Review of nanobody designs against a Myxococcota response regulator

The target was a response regulator from Myxococcota, possibly a single domain of it: MQSTSAPIPLRRAGSGSQPAGLALSSSSAALRIDLRPRVLIVDDCRFIAERLARTFEARGYETQLAGDGLAALAAIEAEDFDMFVLDIDIPCMDGFKVLRSLRLEPAHASAPVLMLGASNSQADRIRAVALGANGYLAKPLQIGPLHAMLDSLSTLR

The starting nanobody, numbered sequentially rather than by an antibody scheme, was: QVQLVESGGGSAQPGGSLRLSCAVSGSISRLISMGWFRQAPGKQRELVARIPARNDRTNYADSVKGRFTISRDNGWNTVYLQSNSLKPEDSAVYYCNVKALSSDPWDIEEYWGQGTQVTVSS

Backbone model:
């Protein structure tokens, strides 16, 4: 992790070096815990990624987008996701390599993965399944088949 | 504005303990995780421990497993690092880290504390 963001100093909420007045104006109500399931959508085409994000948001997910394989792996390292959508053709590292990597992590060994392919390739479909994907759709994505696939995948988690 | 304030650093003998605290305040839309990183002189900043908001499945660097414990209060106002069996190799500046979702799904928001020094005698 190579973050260098400058910190903003300040207030303690309830943690103990002040002998009196400990719980001064705590801001606990300002933090929100997101209980919605999280999906990582990996596709370098912004139009497709953002359309998928809207679809998942309408289905109750919080979404995060990555435009290449290295960004995807960085996101996976930083937190757990409940579901993945991986385009095969992405820069830096193709979607099959991302799939292999995420399946090696115990936190994501059984998370649902939908692969997206540029065509209805039997070879790509077979390879996706062999690497542990749970679904495969060819682009262009049609709304009916997409929702049917997502319904099927949602029963896995 | 999000504010992270670390406390609890200081000096310890080998085998000793320190409890670090990070008070978190301000407007965070959707919390992803809280954690602790450290940076020793001449080294890269490294993850020490992380606790995700949604499932409490903690993640630790191999070098601290079994010795350090990350925890938080029920409201996520404070995240703690209980650091036991301290070694000279644990000497570093320890930073609190918060990750949160942005309204832009291509981005995440990341916040850091100013750091607290932990020094373990050699």
């Amino acid at each position: 992790m190579q973050s260098t963001s400058a910190p903003i100093p300040l207030r303690r909420a309830g943690s103990g070096s002040q002998p009196a007045g400990l719980a001064l104006s705590s801001s606990s109500a300002a933090l929100r815990i997101d209980l919605r399931p999280r999906v990582l959508i990996v596709d370098d085409c912004r139009f497709i990624a953002e359309r998928l994000a809207r679809t998942f948001e309408a289905r109750g997910y919080e979404t995060q987008l990555a435009g290449d394989g290295l960004a995807a792996l960085a996101a996976i390292e930083a937190e757990d996701f409940d579901m993945f959508v991986l385009d095969i053709d992405i820069p830096c590292m193709d979607g099959f390599k991302v799939l292999r990597s995420l399946r090696l992590e115990p936190a994501h060994a059984s998370a649902p993965v939908l692969m997206l392919g540029a065509s209805n390739s039997q070879a790509d479909r077979i390879r996706a399944v062999a690497l542990g994907a749970n679904g495969y759709l060819a682009k262009p994505l049609q709304i009916g088949p997409l929702h049917a696939m997502l319904d099927s995948l949602s029963t896995l988690r | 504005q999000v504010q992270l304030v670390e406390s609890g650093g200081g000096s310890a003998q080998p085998g000793g303990s320190l409890r670090l605290s990070c008070a978190v305040s301000g407007s965070i839309s959707r919390l992803i995780s809280m954690g602790w990183f450290r940076q020793a002189p001449g080294k890269q900043r490294e993850l020490v421990a992380r606790i995700p908001a949604r499932n409490d499945r903690t993640n630790y660097a191999d070098s601290v497993k079994g010795r350090f414990t990350i925890s938080r209060d029920n409201g996520w106002n404070t995240v703690y690092l209980q650091s036991n069996s301290l070694k000279p190799e644990d000497s570093a500046v320890y930073y609190c880290n918060v990750k949160a979702l942005s309204s832009d799904p291509w981005d995440i928001e990341e916040y850091w504390g100013q750091g607290t020094q932990v020094t373990v005698s050699s």

All structures and binding effects described here were computed predictions, not measurements.

The first design introduced S29E and W106H into the starting nanobody, the initial reference, and predicted binding declined sharply. Binder S29 in CDR1 had only grazed target R32, whereas W106 in CDR3 had packed against target R46, A49, E50, L65 and A66 and hydrogen-bonded to E50. The variant could not be placed reliably. The smaller histidine probably covered too little of that patch, although the edits were not separated.

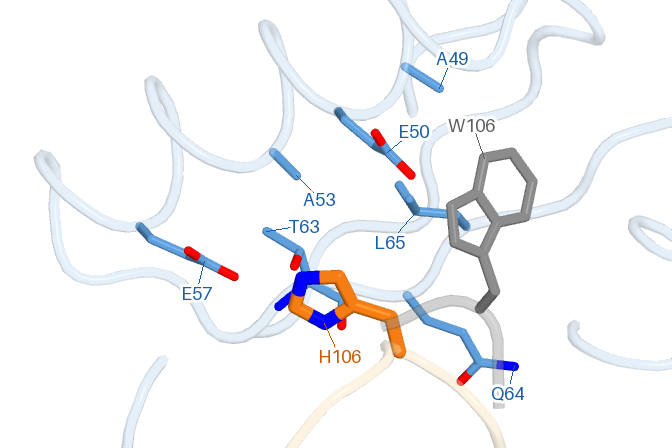
W106H is overlaid on the reference pose, with the old side chain gray, the new one orange and target residues, including A49, E50 and L65, blue. These views use one predicted model apiece and draw its polar contacts as dashes; only those that persist from model to model count as bonds in the text.

Compared with the reference, the design carrying R30G and S33N in CDR1 showed essentially no change in predicted affinity, and was not kept. Glycine gave up the salt bridge to target E62, while asparagine turned a faint contact with target A78 into a hydrogen bond to its backbone. The binder shifted, its L101 reaching target Q64 as its R50 and R54 lost some contact. Gains and losses may have cancelled.

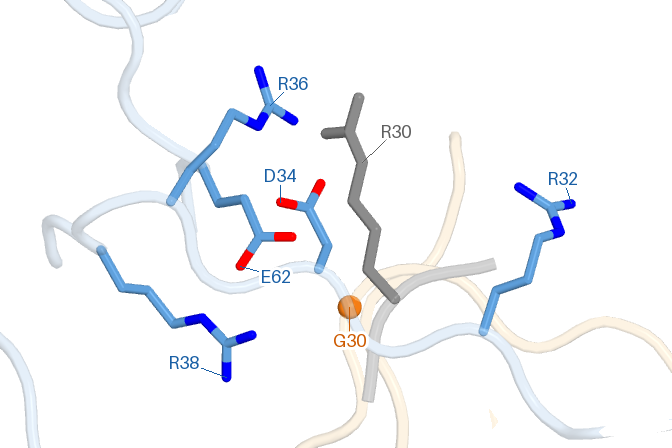
R30G is shown with target D34, R38 and E62.

The I32K and W106E design was predicted to bind far worse. Binder I32 in CDR1 had rested against target E79, and no dependable arrangement emerged to show whether lysine could pair with that acid. Glutamate at binder position 106 would remove the aromatic surface and bring a negative charge near target E50, a likely liability, though either edit could have contributed.

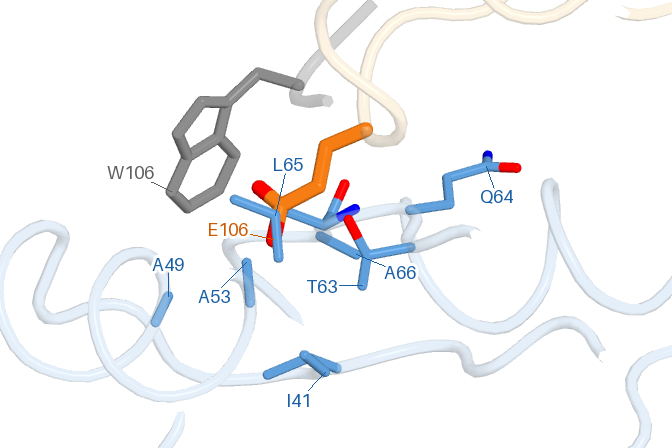
W106E is overlaid on the reference pose near target A49, L65 and A66.

With R30Y alone in place, the binder plausibly bound far worse, according to the prediction. The edit removed the charge that had paired with target E62, and the binding mode became uncertain. Since glycine had been tolerated here alongside S33N, trouble accommodating a rigid aromatic ring seemed a better explanation than the missing salt bridge alone.

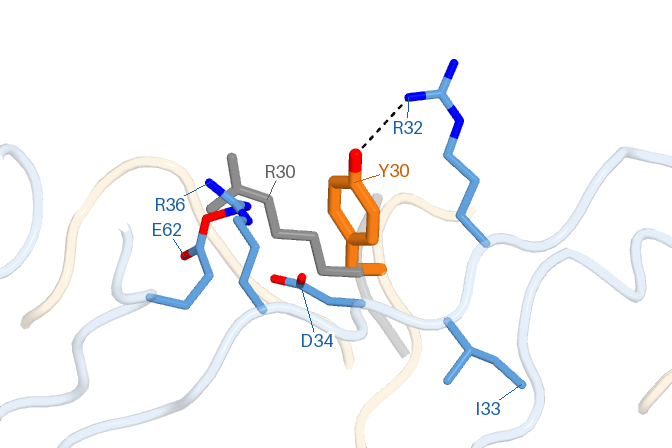
R30Y is shown with target D34, R36 and E62.

Together, N55R and P105W strongly destabilized the modelled complex. Binder N55 in CDR2 had hydrogen-bonded to target D80, and P105 in CDR3 had lain against target L65, their backbones joined by a hydrogen bond. No trustworthy placement remained. A bulky tryptophan might have disrupted that close backbone pairing, but this design could not apportion the loss.

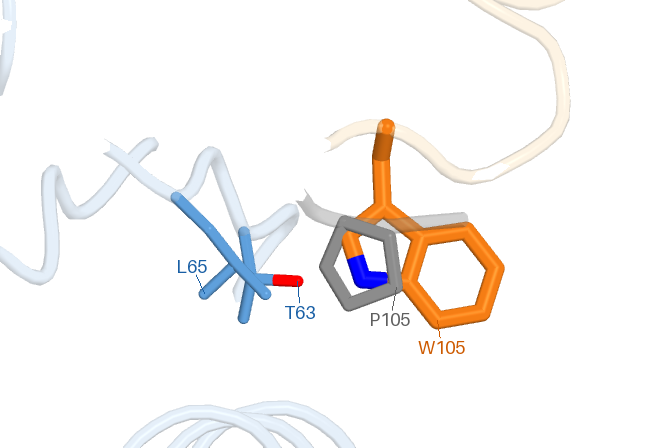
P105W is shown with target T63 and L65.

A53F yielded a binder expected to grip the target less firmly than the reference. This CDR2 alanine had made only glancing contact with target I33. Phenylalanine could in principle extend such a hydrophobic contact, but the variant had no well-defined position on the target, suggesting that the ring crowded the interface or disturbed its own loop.

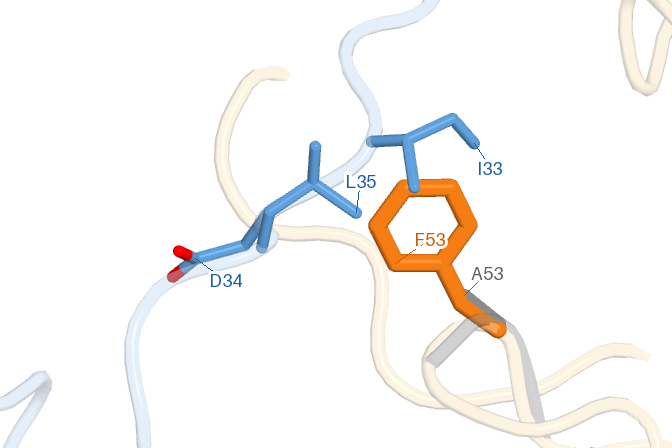
A53F is overlaid on the reference pose near target I33, D34 and L35.

When R57V and E110Y were introduced, computed binding fell steeply. Binder R57 in CDR2 had formed a salt bridge with target D80 and leaned on target A107, while E110 in CDR3 had no consistent partner. The new complex was too uncertain to interpret. Losing the charge pair was the more direct explanation, although an effect of tyrosine on the shape of CDR3 remained possible.

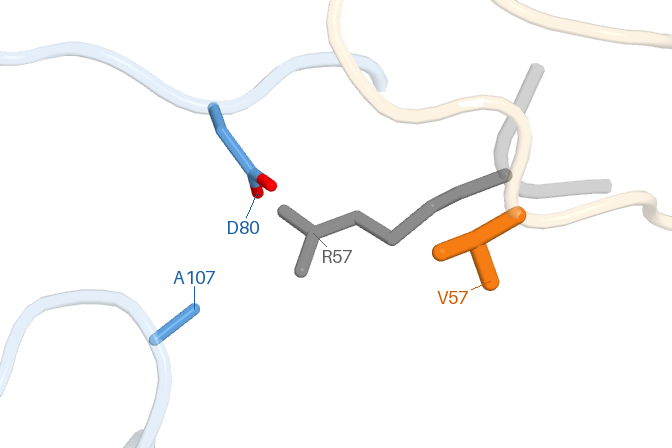
R57V is shown with target D80 and A107.

Relative to the reference, the design carrying L101F showed a large loss of predicted affinity. The CDR3 leucine had packed against target E62, and with phenylalanine the binder found no convincing fit. Both side chains are hydrophobic, so the result pointed to a constraint on size or shape, with the flat ring perhaps unable to sit where branched leucine had.

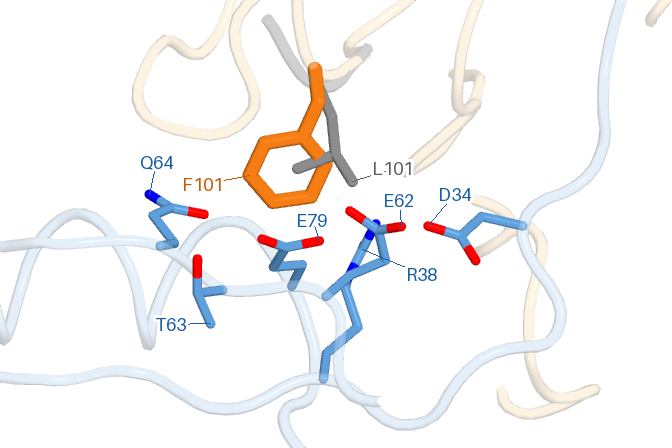
L101F is overlaid on the reference pose near target R38, E62 and Q64.

The R54G design bound far worse in the prediction. Binder R54 in CDR2 had made a salt bridge with target D82, hydrogen-bonded to the backbone of target D80 and lain along target R38 despite their like charges. Glycine left the binder's position unresolved. Any relief from repulsion was apparently outweighed by losing those interactions, and perhaps by a looser loop.

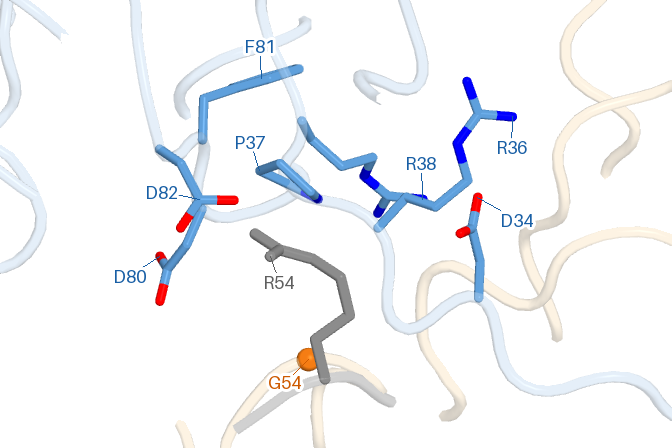
R54G is overlaid on the reference pose near target R38, D80 and D82.

With P52V and N55R in CDR2, the binder plausibly bound better in the model, and this design became the reference. Proline had made no lasting contact, whereas valine packed against target E79 and D80. Arginine replaced the asparagine's hydrogen bond with salt bridges to target D80 and D82. As the binder shifted, its R30 paired with target D34, its R57 settled against target D80 and its N59 hydrogen-bonded to the backbone of target E77, while its R54 lost the bond to the D80 backbone. Added packing and positive charge seemed to suit this acidic loop, though neither edit could be credited alone. The result also cast suspicion on P105W in the earlier pairing with N55R.

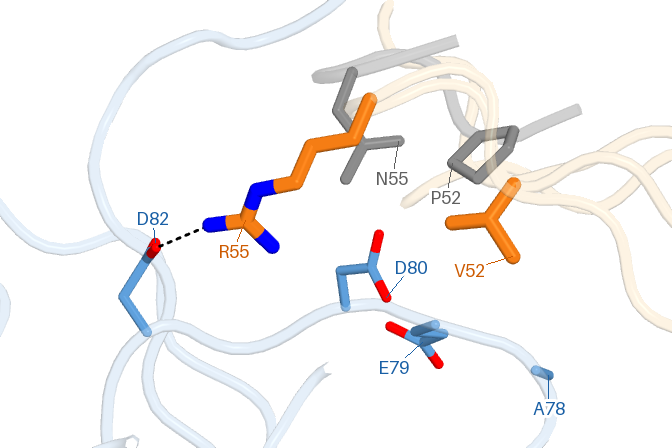
P52V and N55R are shown with target A78, E79, D80 and D82.

W106G, made on the new reference, greatly destabilized the predicted complex. Glycine offered nothing to replace the tryptophan's packing across target R46, A49, E50, L65 and A66 or its hydrogen bond to E50, and the binder could no longer be positioned with confidence. This edit isolated binder W106 and supported its role as an anchor.

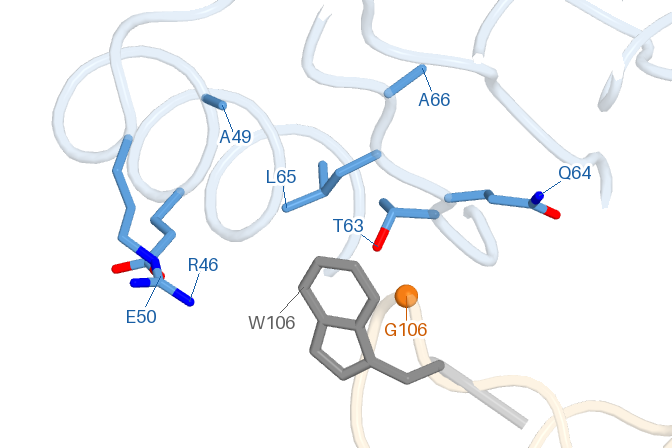
W106G is shown with target R46, A49, E50, L65 and A66.

L31I and D107S yielded a binder predicted to hold about as firmly as the reference, and neither edit was kept. Binder L31 in CDR1 had touched the target's own L31 and paired backbones with target R32. Isoleucine extended that pairing to target D34 and packed against target R32 and I33, while the CDR3 serine brushed target Q64 where aspartate had no stable contact. Losses elsewhere, including the backbone bond between binder I28 and target A30, may have offset the gains.

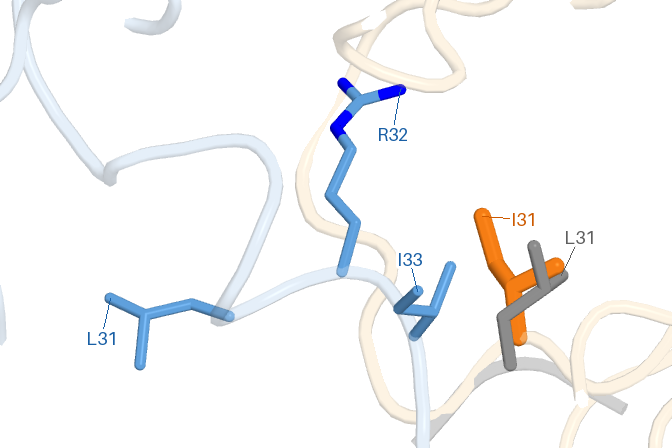
Binder edit L31I is shown with target L31, R32 and I33.

When V52A and D107H entered the reference, predicted binding declined. Alanine lost the valine's packing against target E79 and D80, and binder position 107 had no regular partner before or after. Hydrogen bonds from binder I28 and N59 to the target backbone also disappeared. Alanine was probably too short to reach the acidic loop, though a contribution from histidine could not be excluded.

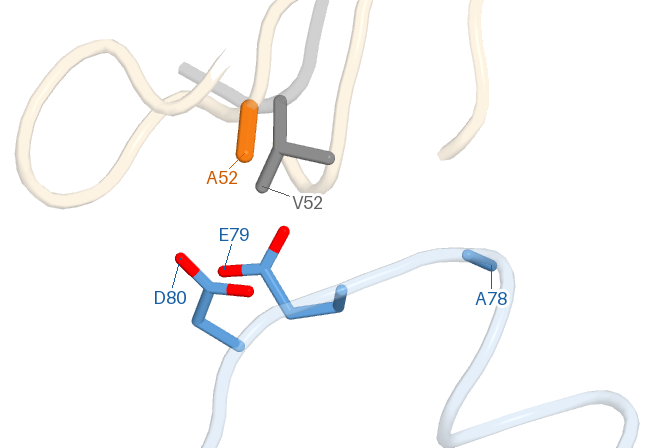
V52A is shown with target A78, E79 and D80.

Against the reference, the binder carrying L31P showed little change in computed affinity, and the reference stood. Proline, which has no backbone amide hydrogen, lost the leucine's backbone pairing with target R32 and its packing with target L31, and only skimmed target R32 and I33. Binder P105 meanwhile gained a hydrogen bond to target Q64. These CDR1 contacts appeared dispensable.

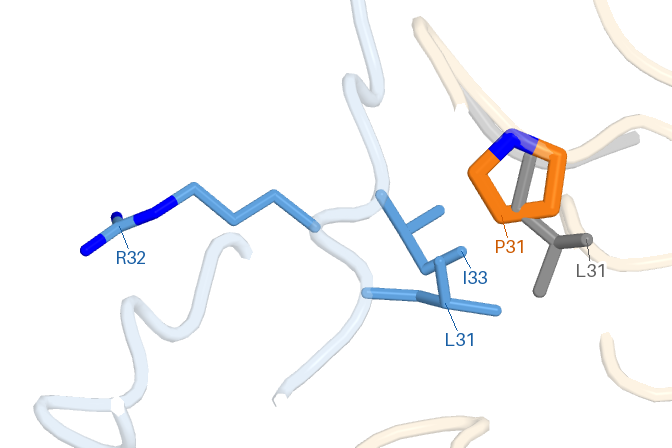
Binder edit L31P is shown with target L31, R32 and I33.

The P105R design was predicted to bind far better and became the reference. Arginine preserved the backbone hydrogen bond with target L65 and, in place of proline's packing there, formed a salt bridge with target E57 and a hydrogen bond to target T63. The binder shifted, bringing its I32 against target A78 and its L101 against target Q64, while its I28, R30 and R50 lost contacts with target A30, D34 and A78, respectively. Its R54 also came near the like charge of target R38. A long, flexible, positive side chain apparently repaid those costs by reaching an acid with which neither proline nor tryptophan could form a charge pair.

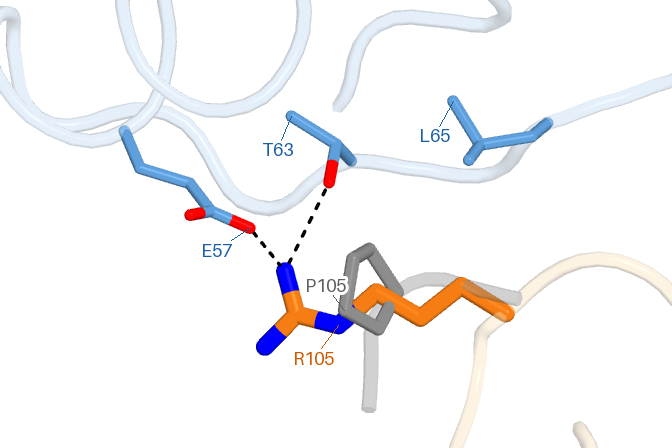
P105R is shown with target E57, T63 and L65.

With L31F and W106F added to that reference, the modelled binder plausibly bound worse. Binder position 31, by then disengaged, gained only light contact with target R32 and I33. Phenylalanine at 106 still packed against target R46, L65, A66 and G67, but lost A49 and the hydrogen bond to E50. The smaller ring, lacking the indole NH, seemed only a partial substitute, although it was not tested alone.

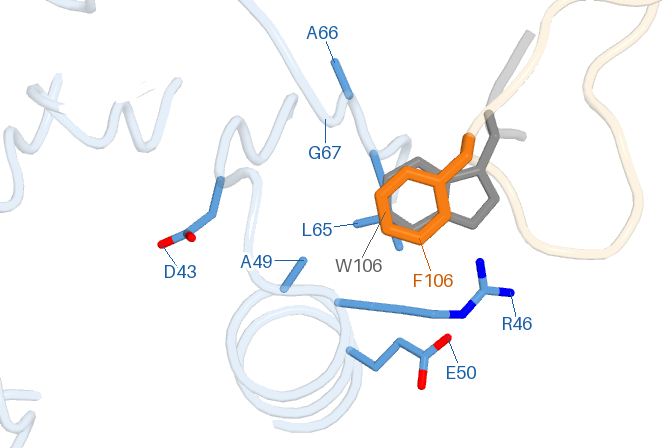
W106F is shown with target R46, A49, E50, L65 and G67.

Combining S29V with W106A severely destabilized the computed complex. Binder S29 had no persistent contact in the reference, whereas W106 had spanned the target helix bearing R46, A49 and E50 and the stretch from L65 to G67. No credible binding mode emerged. Removing the indole was the likelier cause, consistent with W106G, and binder R105 did not compensate.

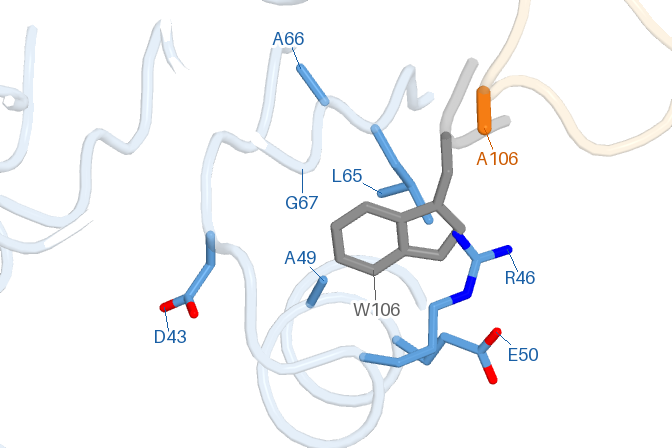
W106A is shown with target R46, A49, E50, L65 and A66.

M34D yielded a binder expected to grip about as firmly as the reference, and was not carried forward. Neither methionine nor aspartate at this CDR1 position engaged the target steadily, although a shift let binder R105 rest against target L65. The neutral result fitted a position outside the interface, but said little about the nanobody's own stability.

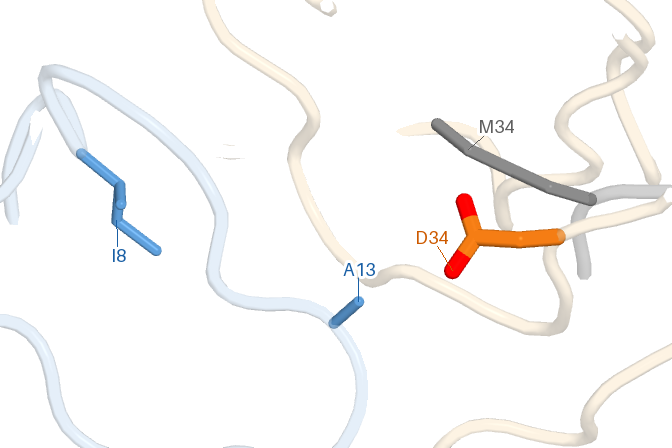
M34D is shown with target I8 and A13.

The best design overall carried P52V, N55R and P105R and was predicted to bind far better than the start, with moderate confidence in its interface: QVQLVESGGGSAQPGGSLRLSCAVSGSISRLISMGWFRQAPGKQRELVARIVARRDRTNYADSVKGRFTISRDNGWNTVYLQSNSLKPEDSAVYYCNVKALSSDRWDIEEYWGQGTQVTVSS

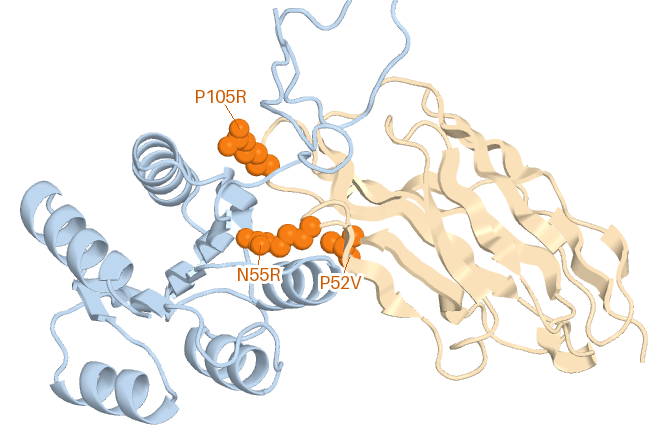
The whole final complex is shown with the target pale blue, the binder pale orange and the side chains that differ from the start as orange spheres.

Overall, the predictions favored a binder anchored through CDR3. Binder position 106 did best as tryptophan, covering target R46, A49 and L65 to G67 while hydrogen-bonding to E50. Position 105 did best as arginine, reaching target E57 and T63 while keeping its backbone paired with target L65. At binder position 101, which ended against target Q64, leucine was preferred to an aromatic ring.

Around the target's acidic loop at E79, D80 and D82, the predictions favored positive charge and compact hydrophobic packing. Binder R54 and R57 supplied the salt bridges, and I32 and V52 the packing. Binder R55 was favored only in combination with V52, and its salt bridges were not among the final design's steady contacts, so its role was less certain.

The predictions argued against shrinking binder W106, removing the R54 side chain, or placing aromatic rings at positions 30, 53 and 101. Paired edits gave weaker evidence against tryptophan at 105, lysine at 32, alanine at 52 and valine at 57. Binder positions 31 and 34 tolerated some change, but offered no predicted gain.